User: My target is a dehydratase from Rhodospirillales, possibly just one domain of it: MPNQTDIQFPADHPTAAGHFPGNPIIPGAVLLDTALTAIAAAEGSAPGPSLGPCHLRSAKFLHPVRPGDRMQVEWQATPAGGIAFTGSVAGRPVMTGALMAGPFMAGSVTP

My starting binder is a nanobody: QVQLVESGGGLVQPGRSLRLSCAASGYSLRILFIAWYRQAPGKQRELVASILTAENIEYADSVKGRFTISRDNGKNTVYLQMNSLKPEDTAVYYCNVEEIDYWGQGTQVTVSS

Here is the predicted structure of the unmutated complex.
Amino acid sequence: MPNQTDIQFPADHPTAAGHFPGNPIIPGAVLLDTALTAIAAAEGSAPGPSLGPCHLRSAKFLHPVRPGDRMQVEWQATPAGGIAFTGSVAGRPVMTGALMAGPFMAGSVTP
Amino acid sequence: QVQLVESGGGLVQPGRSLRLSCAASGYSLRILFIAWYRQAPGKQRELVASILTAENIEYADSVKGRFTISRDNGKNTVYLQMNSLKPEDTAVYYCNVEEIDYWGQGTQVTVSS
Repeated sequence: MPNQTDIQFPADHPTAAGHFPGNPIIPGAVLLDTALTAIAAAEGSAPGPSLGPCHLRSAKFLHPVRPGDRMQVEWQATPAGGIAFTGSVAGRPVMTGALMAGPFMAGSVTP
Repeated sequence: QVQLVESGGGLVQPGRSLRLSCAASGYSLRILFIAWYRQAPGKQRELVASILTAENIEYADSVKGRFTISRDNGKNTVYLQMNSLKPEDTAVYYCNVEEIDYWGQGTQVTVSS
């Protein structure tokens, strides 16, 4: 039974850092943060440790997402208690990954 | 309990075909990258093919045109169709779920006269 939600990125999304003049895309870190925020809202709770950080196990960005795109996010619980997720635009996967639940730590930033 | 079970391996003559299956129980494969790896004796494990959707498929150069990966989400199973088998394809073949780093126990494929 898949969990899923839609995210509408506004056409005027403030994604244009100086790195994307004339070809605006939504940065992967923004895609990830937006998707995980939406998942947390859809679950009706904020899973994770007492201070909220999660351990990112994996993330892949498969195709650019642009202002104005609508991303559908699907997710499911993993056997280790985390979440695996995929984002798609118009049926094309644009992002996939997994989080480990809890304060495992390595809290390492993944670019 | 999550289990990945590979099946379909065996001994076949060069030029023949086999179809491997990787069936999952206790966990849905629907939104996950599933990969086939193989390991021949004395060699490192290598990627053979991976699939997320029909548009997100990769193959190792050594198998392109001969092997086809596919998935049937209704059966929670991923397949590897291996055509035109060569002795160099002899290996233990493993199924892997990349996002959670889960592995099956492997199935032996031997291509020999």

Where does it sit?

Model: On a surface of strands and neighbouring loops. Binder CDR1 lies along target Glu74 to Pro79, CDR2 meets Pro93, and CDR3 forms salt bridges with Arg57 and Lys60. Numbering runs sequentially along each chain, not by an antibody scheme. All structures and binding outcomes here are computed, with nothing measured experimentally.

User: I'd welcome your opinion on whether L52V with E98L pushes affinity up or down.

Model: Down, by prediction. Binder Leu52 rests against target Pro93, and binder Glu98 pairs with target Lys60. Leucine cannot keep that salt bridge, which may contribute, but the candidate has no reliable pose to inspect.

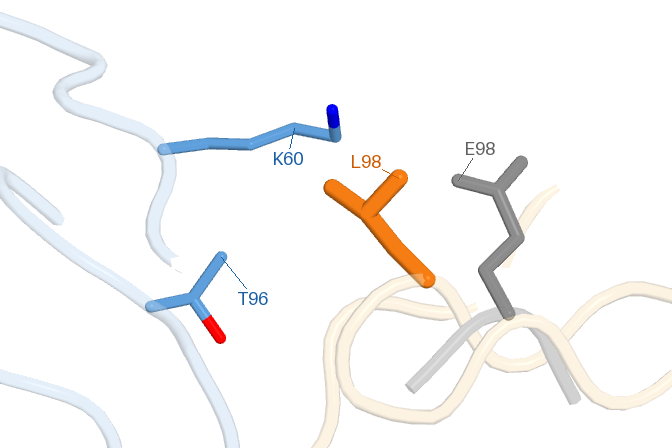
E98L near target Lys60 and Thr96, with the old side chain gray, the new one orange and target residues blue. Here and below, any dashes link polar atoms that lie close in one sampled model; the text goes by what most predictions agree on, which may be fewer bonds.

User: Up, down, or flat: binding after S28T and L32S?

Model: Flat, as modelled. Binder Thr28 keeps serine's backbone hydrogen bond to target Gln76, and Ser32 adds a bond to Gln76, which leucine only grazed. Losses elsewhere, including binder Tyr27's bond to target Ala77, may offset that. The starting design stays.

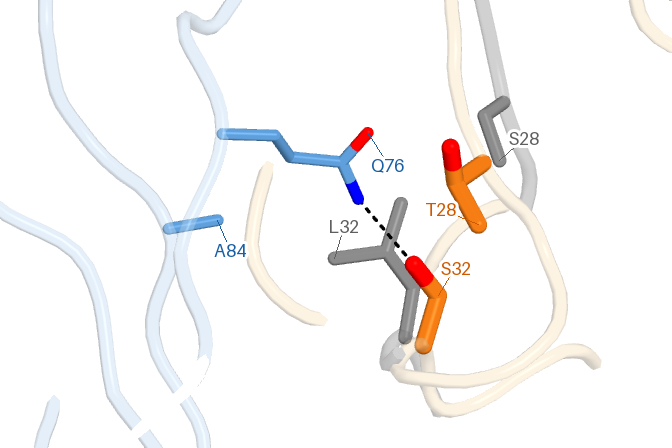
S28T and L32S beside target Gln76 and Ala84.

User: Is the S28D, I31V, F33Y variant worth synthesizing for tighter binding?

Model: No, it is predicted to bind worse. Originally, binder Ile31 nestles against target Glu74, Trp75 and Phe85, and binder Phe33 against target Lys60, Leu62 and Thr96. Valine offers less bulk and tyrosine adds a hydroxyl, but without a dependable pose the cause is unclear.

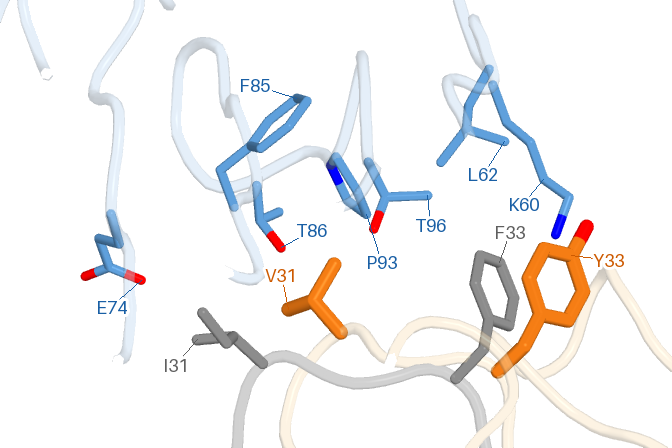
I31V and F33Y among target Lys60, Leu62, Glu74 and Phe85.

User: Which way do Y27K, I31L and I100D push affinity?

Model: Down, the prediction says, and the pose is uncertain. Binder Tyr27 covers target Gln76 to Pro79, while binder Ile100 touches target Thr78 and Pro79. Charged replacements plausibly suit that uncharged patch poorly, though reshaping binder Ile31 could also matter.

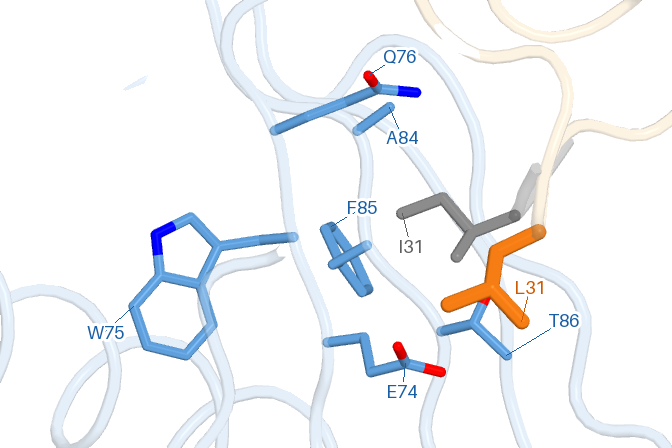
I31L, laid onto the earlier pose, near target Glu74, Trp75 and Phe85.

User: Up, down, or flat after Y27N, I31H and I100E?

Model: Down in the model. The same three binder positions swap hydrophobic surface for polar groups, which are costly to bury. That may be why no convincing complex emerges.

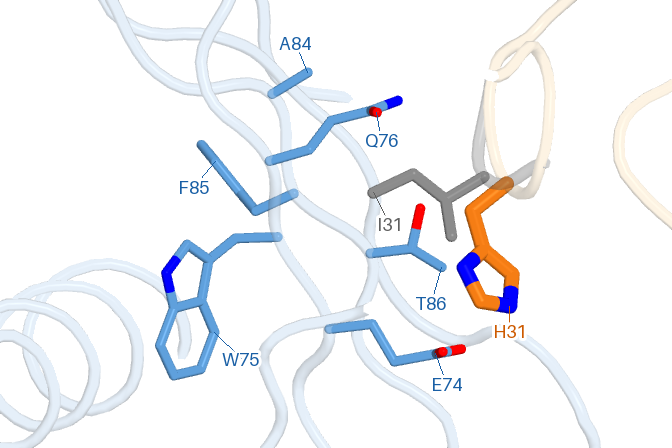
I31H, laid onto the earlier pose, near target Glu74, Trp75 and Phe85.

User: Is L52T with N56Y worth making?

Model: No, expect weaker binding. In CDR2, threonine offers target Pro93 less hydrocarbon than leucine, and a bulky tyrosine replaces an asparagine that only skims target Leu62 and Pro93. With no trustworthy pose, either could be responsible.

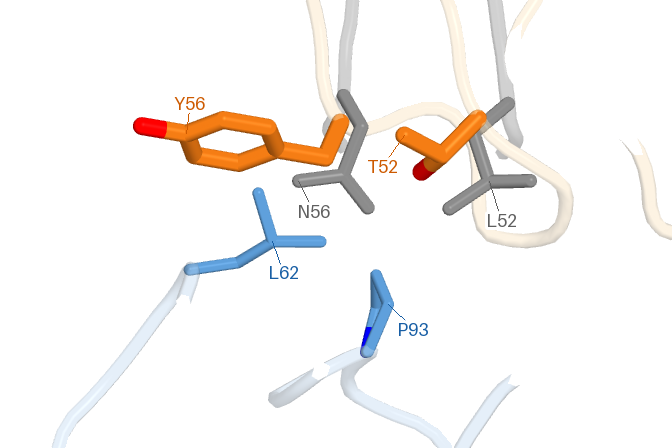
L52T and N56Y near target Leu62 and Pro93.

User: Your opinion on F33T with T53S: up or down?

Model: Up, by a large predicted margin. Binder Thr33 gives up phenylalanine's contacts with target Lys60 and Leu62 and only brushes Thr96, while binder Ser53 still meets target Pro93. Binder Glu99 settles against target Thr96 and Gly97, its backbone bond shifting from Arg57 to Ser58, although binder Tyr27 loses its hold on target Gln76 and Ala77. Smaller side chains may let the loops seat better, but neither substitution can claim the gain alone. This becomes the best design so far.

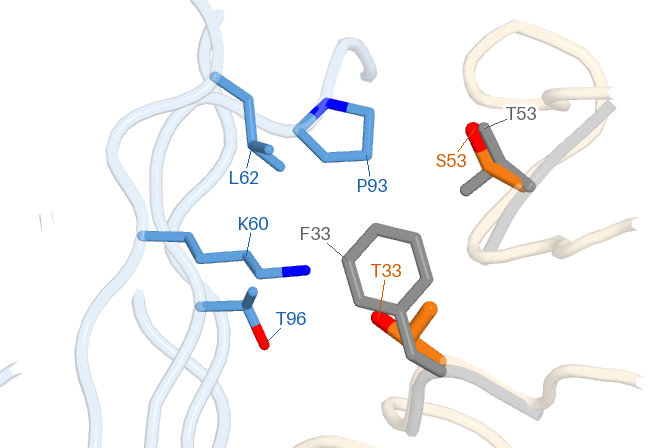
F33T and T53S near target Lys60, Leu62, Pro93 and Thr96.

User: From there, up, down, or flat after I31L, E99Y and I100T?

Model: Sharply down, as predicted, with no settled pose. Binder Glu99's hydrogen bond to target Thr96 is at stake, as is the packing of binder Ile31 around target Trp75 and of binder Ile100 against target Thr78.

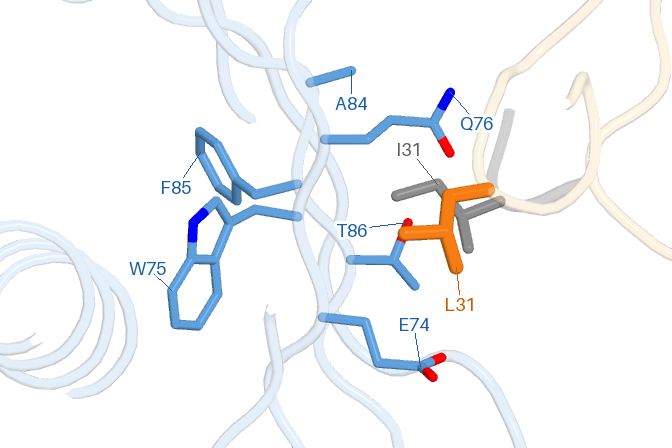
I31L near target Glu74, Trp75, Gln76 and Phe85.

User: Is S28Y with N56D worth synthesizing?

Model: Probably not; predicted binding looks unchanged. Binder Tyr28 keeps the backbone bond to target Gln76, lies against Met1, Pro2 and Gln76, and hydrogen-bonds to Met1's backbone. Binder Asp56 trades contact with target Pro93 for a hydrogen bond to His63 and a salt bridge with Arg92. Binder Ile31 loses target Gln76 and Phe85, perhaps cancelling those gains. The pair is not kept.

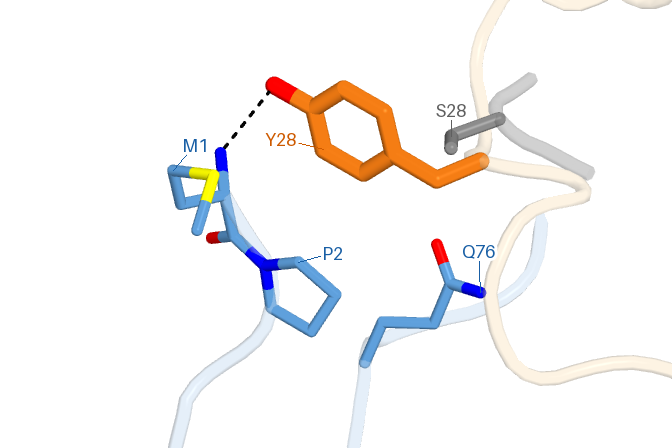
S28Y beside target Met1, Pro2 and Gln76.

User: Do Y27E, R30H and L32T push affinity up or down?

Model: Far down, by prediction, and the pose is unresolved. Binder Tyr27's ring, which rests against target Pro79, gives way to a charge. Mostly neutral histidine is also unlikely to preserve binder Arg30's salt bridge with target Glu74.

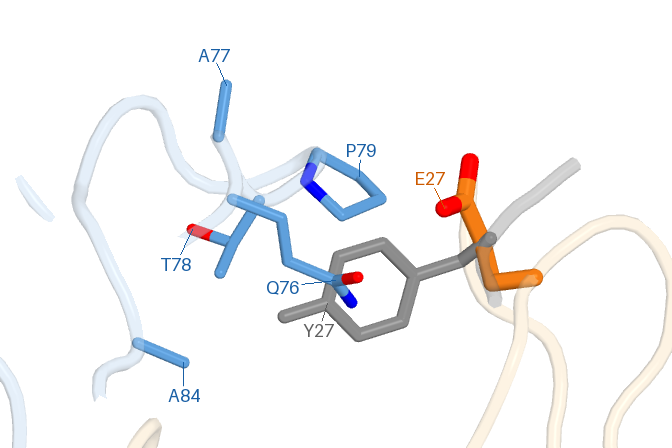
Y27E near target Gln76, Thr78 and Pro79.

User: Up, down, or flat after L32T and E99R?

Model: Steeply down in the model. Binder Leu32 hardly reaches the target, whereas binder Glu99 fits against target Thr96 and Gly97. Reversing its charge near target Arg57 and Lys60 is a plausible culprit, but no firm pose supports that, and L32T is not cleared.

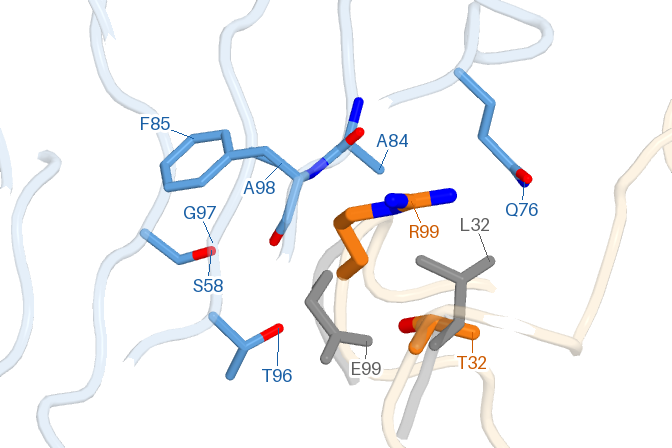
E99R and L32T, laid onto the earlier pose, near target Ser58, Gln76, Thr96 and Gly97.

User: Is Y27M with L52I worth making?

Model: No, its predicted binding is worse. Binder Met27 touches target Thr78 instead of Pro79, and binder Ile52 keeps target Pro93 while adding Leu62. Binder Ile31 exchanges target Gln76 for Thr86. These modest shifts don't clearly explain the drop.

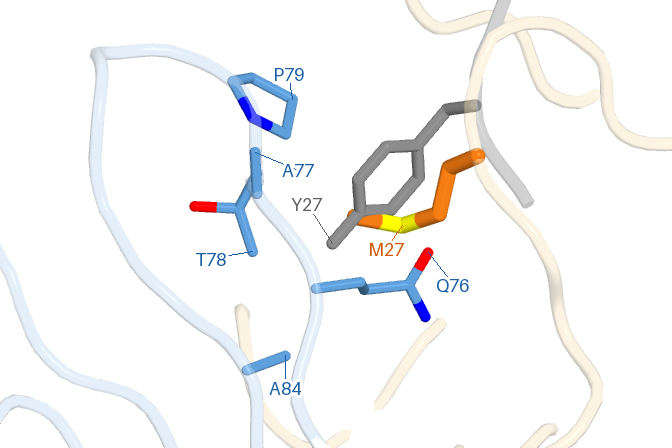
Y27M near target Gln76, Thr78 and Pro79.

User: What's your view of S28Y, L32A and N56D together: up or down?

Model: Strongly up, as computed. Binder Tyr28 again reaches target Met1 and Pro2, and binder Asp56 engages target His63 and Arg92. Those two alone were flat, so L32A makes the difference in this combination. Yet Ala32 has no lasting target contact, where leucine grazed Gln76 and Ala84. Removing bulk may help its neighbours settle: binder Tyr27 regains target Gln76, and binder Ile31 keeps Gln76 and adds Pro2. All three substitutions carry forward into the best design so far.

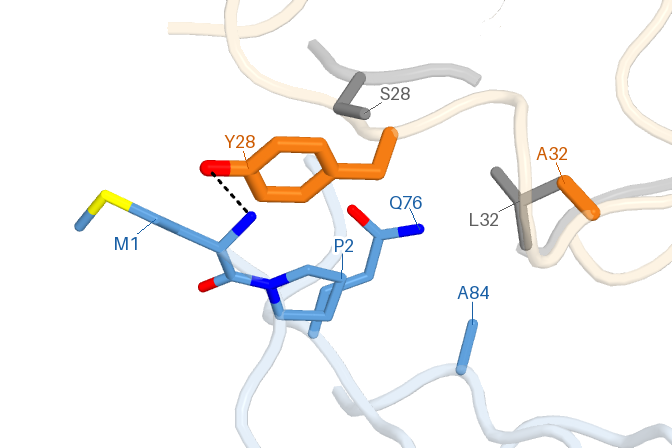
S28Y and L32A near target Met1, Pro2, Gln76 and Ala84.

User: Up, down, or flat after I31L, L52M and D56E?

Model: Down, with a large predicted loss. Binder Leu31 loses target Trp75 and Gln76, and binder Met52 loses target Leu62. Binder Glu56 keeps aspartate's charge but neither its His63 bond nor its Arg92 salt bridge to the target. Shape and length seem to matter even in conservative substitutions.

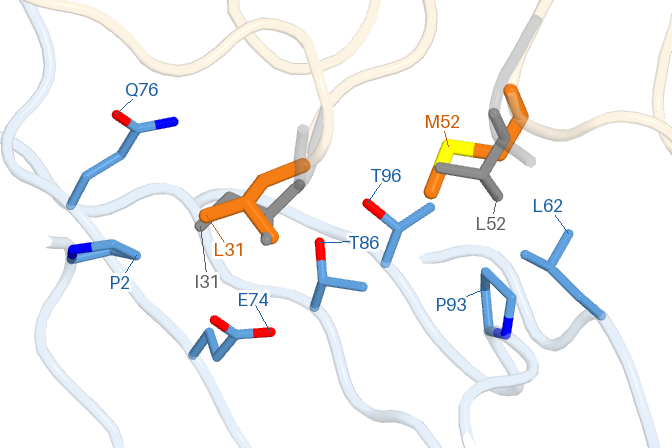
I31L and L52M among target Pro2, Leu62, Glu74 and Pro93.

User: Is the Y27L, I31N, D56W variant worth synthesizing?

Model: No, expect much weaker binding. Binder position 27 loses the ring against target Gln76 and Thr78, position 31 turns polar beside target Trp75, and Trp56 cannot form a salt bridge with target Arg92. The model offers no credible pose to separate these effects.

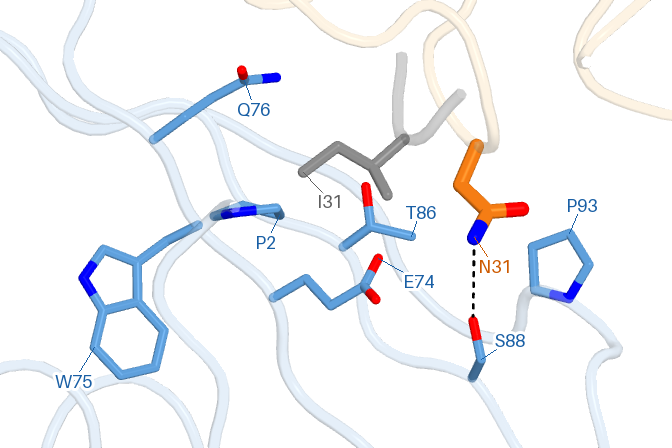
I31N near target Pro2, Glu74, Trp75 and Thr86.

User: Do Y28T, A32L and E55D push affinity up or down?

Model: Far down, by prediction. Binder Thr28 retains only the backbone bond to target Gln76, losing Met1 and Pro2. Binder Asp55 scarcely reaches target Arg92, which glutamate lay against. With Leu32 restored, binder Tyr27 and Ile31 both lose target Gln76, consistent with crowding but not proof of it.

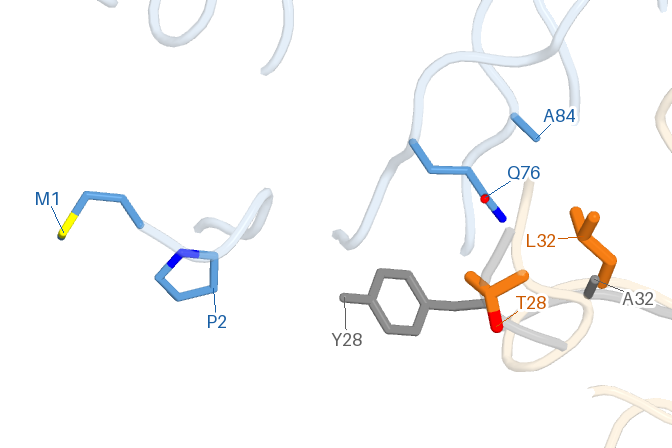
Y28T and A32L near target Met1, Pro2, Gln76 and Ala84.

User: Which design is best overall?

Model: The one carrying S28Y, L32A, F33T, T53S and N56D. It is predicted to bind far better than the start, with a moderately confident interface: QVQLVESGGGLVQPGRSLRLSCAASGYYLRIATIAWYRQAPGKQRELVASILSAEDIEYADSVKGRFTISRDNGKNTVYLQMNSLKPEDTAVYYCNVEEIDYWGQGTQVTVSS

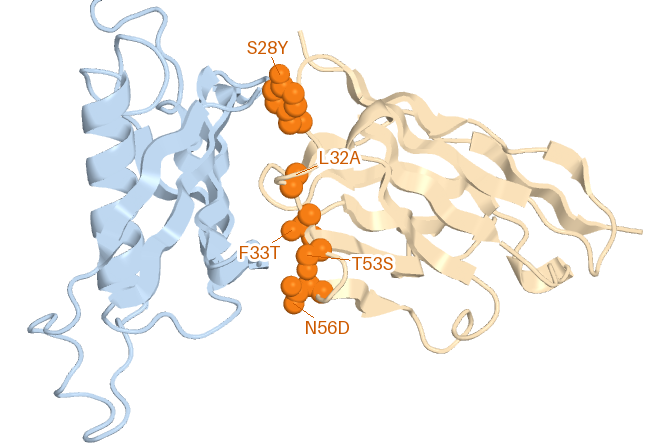
The final complex, with the target pale blue, the binder pale orange and side chains differing from the start as orange spheres.

User: So what does this target want from a binder?

Model: The predictions favor hydrophobic cover for target Glu74 to Pro79, from binder Tyr27, Ile31 and Ile100, and binder Leu52 against target Leu62, Pro93 and Thr96. They favor complementary charges too: binder Arg30 for target Glu74, Asp56 for Arg92, Glu98 for Lys60 and Asp101 for Arg57. Binder Glu99 lies against target Thr96 and Gly97.

They also favor small residues at binder positions 32, 33 and 53. Tyr28, reaching the target's N-terminus, and Asp56 show a predicted benefit only alongside Ala32, so extra contacts alone are not enough.

Avoid polar or charged replacements at binder positions 27, 31 and 100, and losing the acids at 56, 98 and 99. Be wary even of similar side chains at 31 and 52. Because substitutions always came in groups, these cautions describe patterns rather than isolated effects.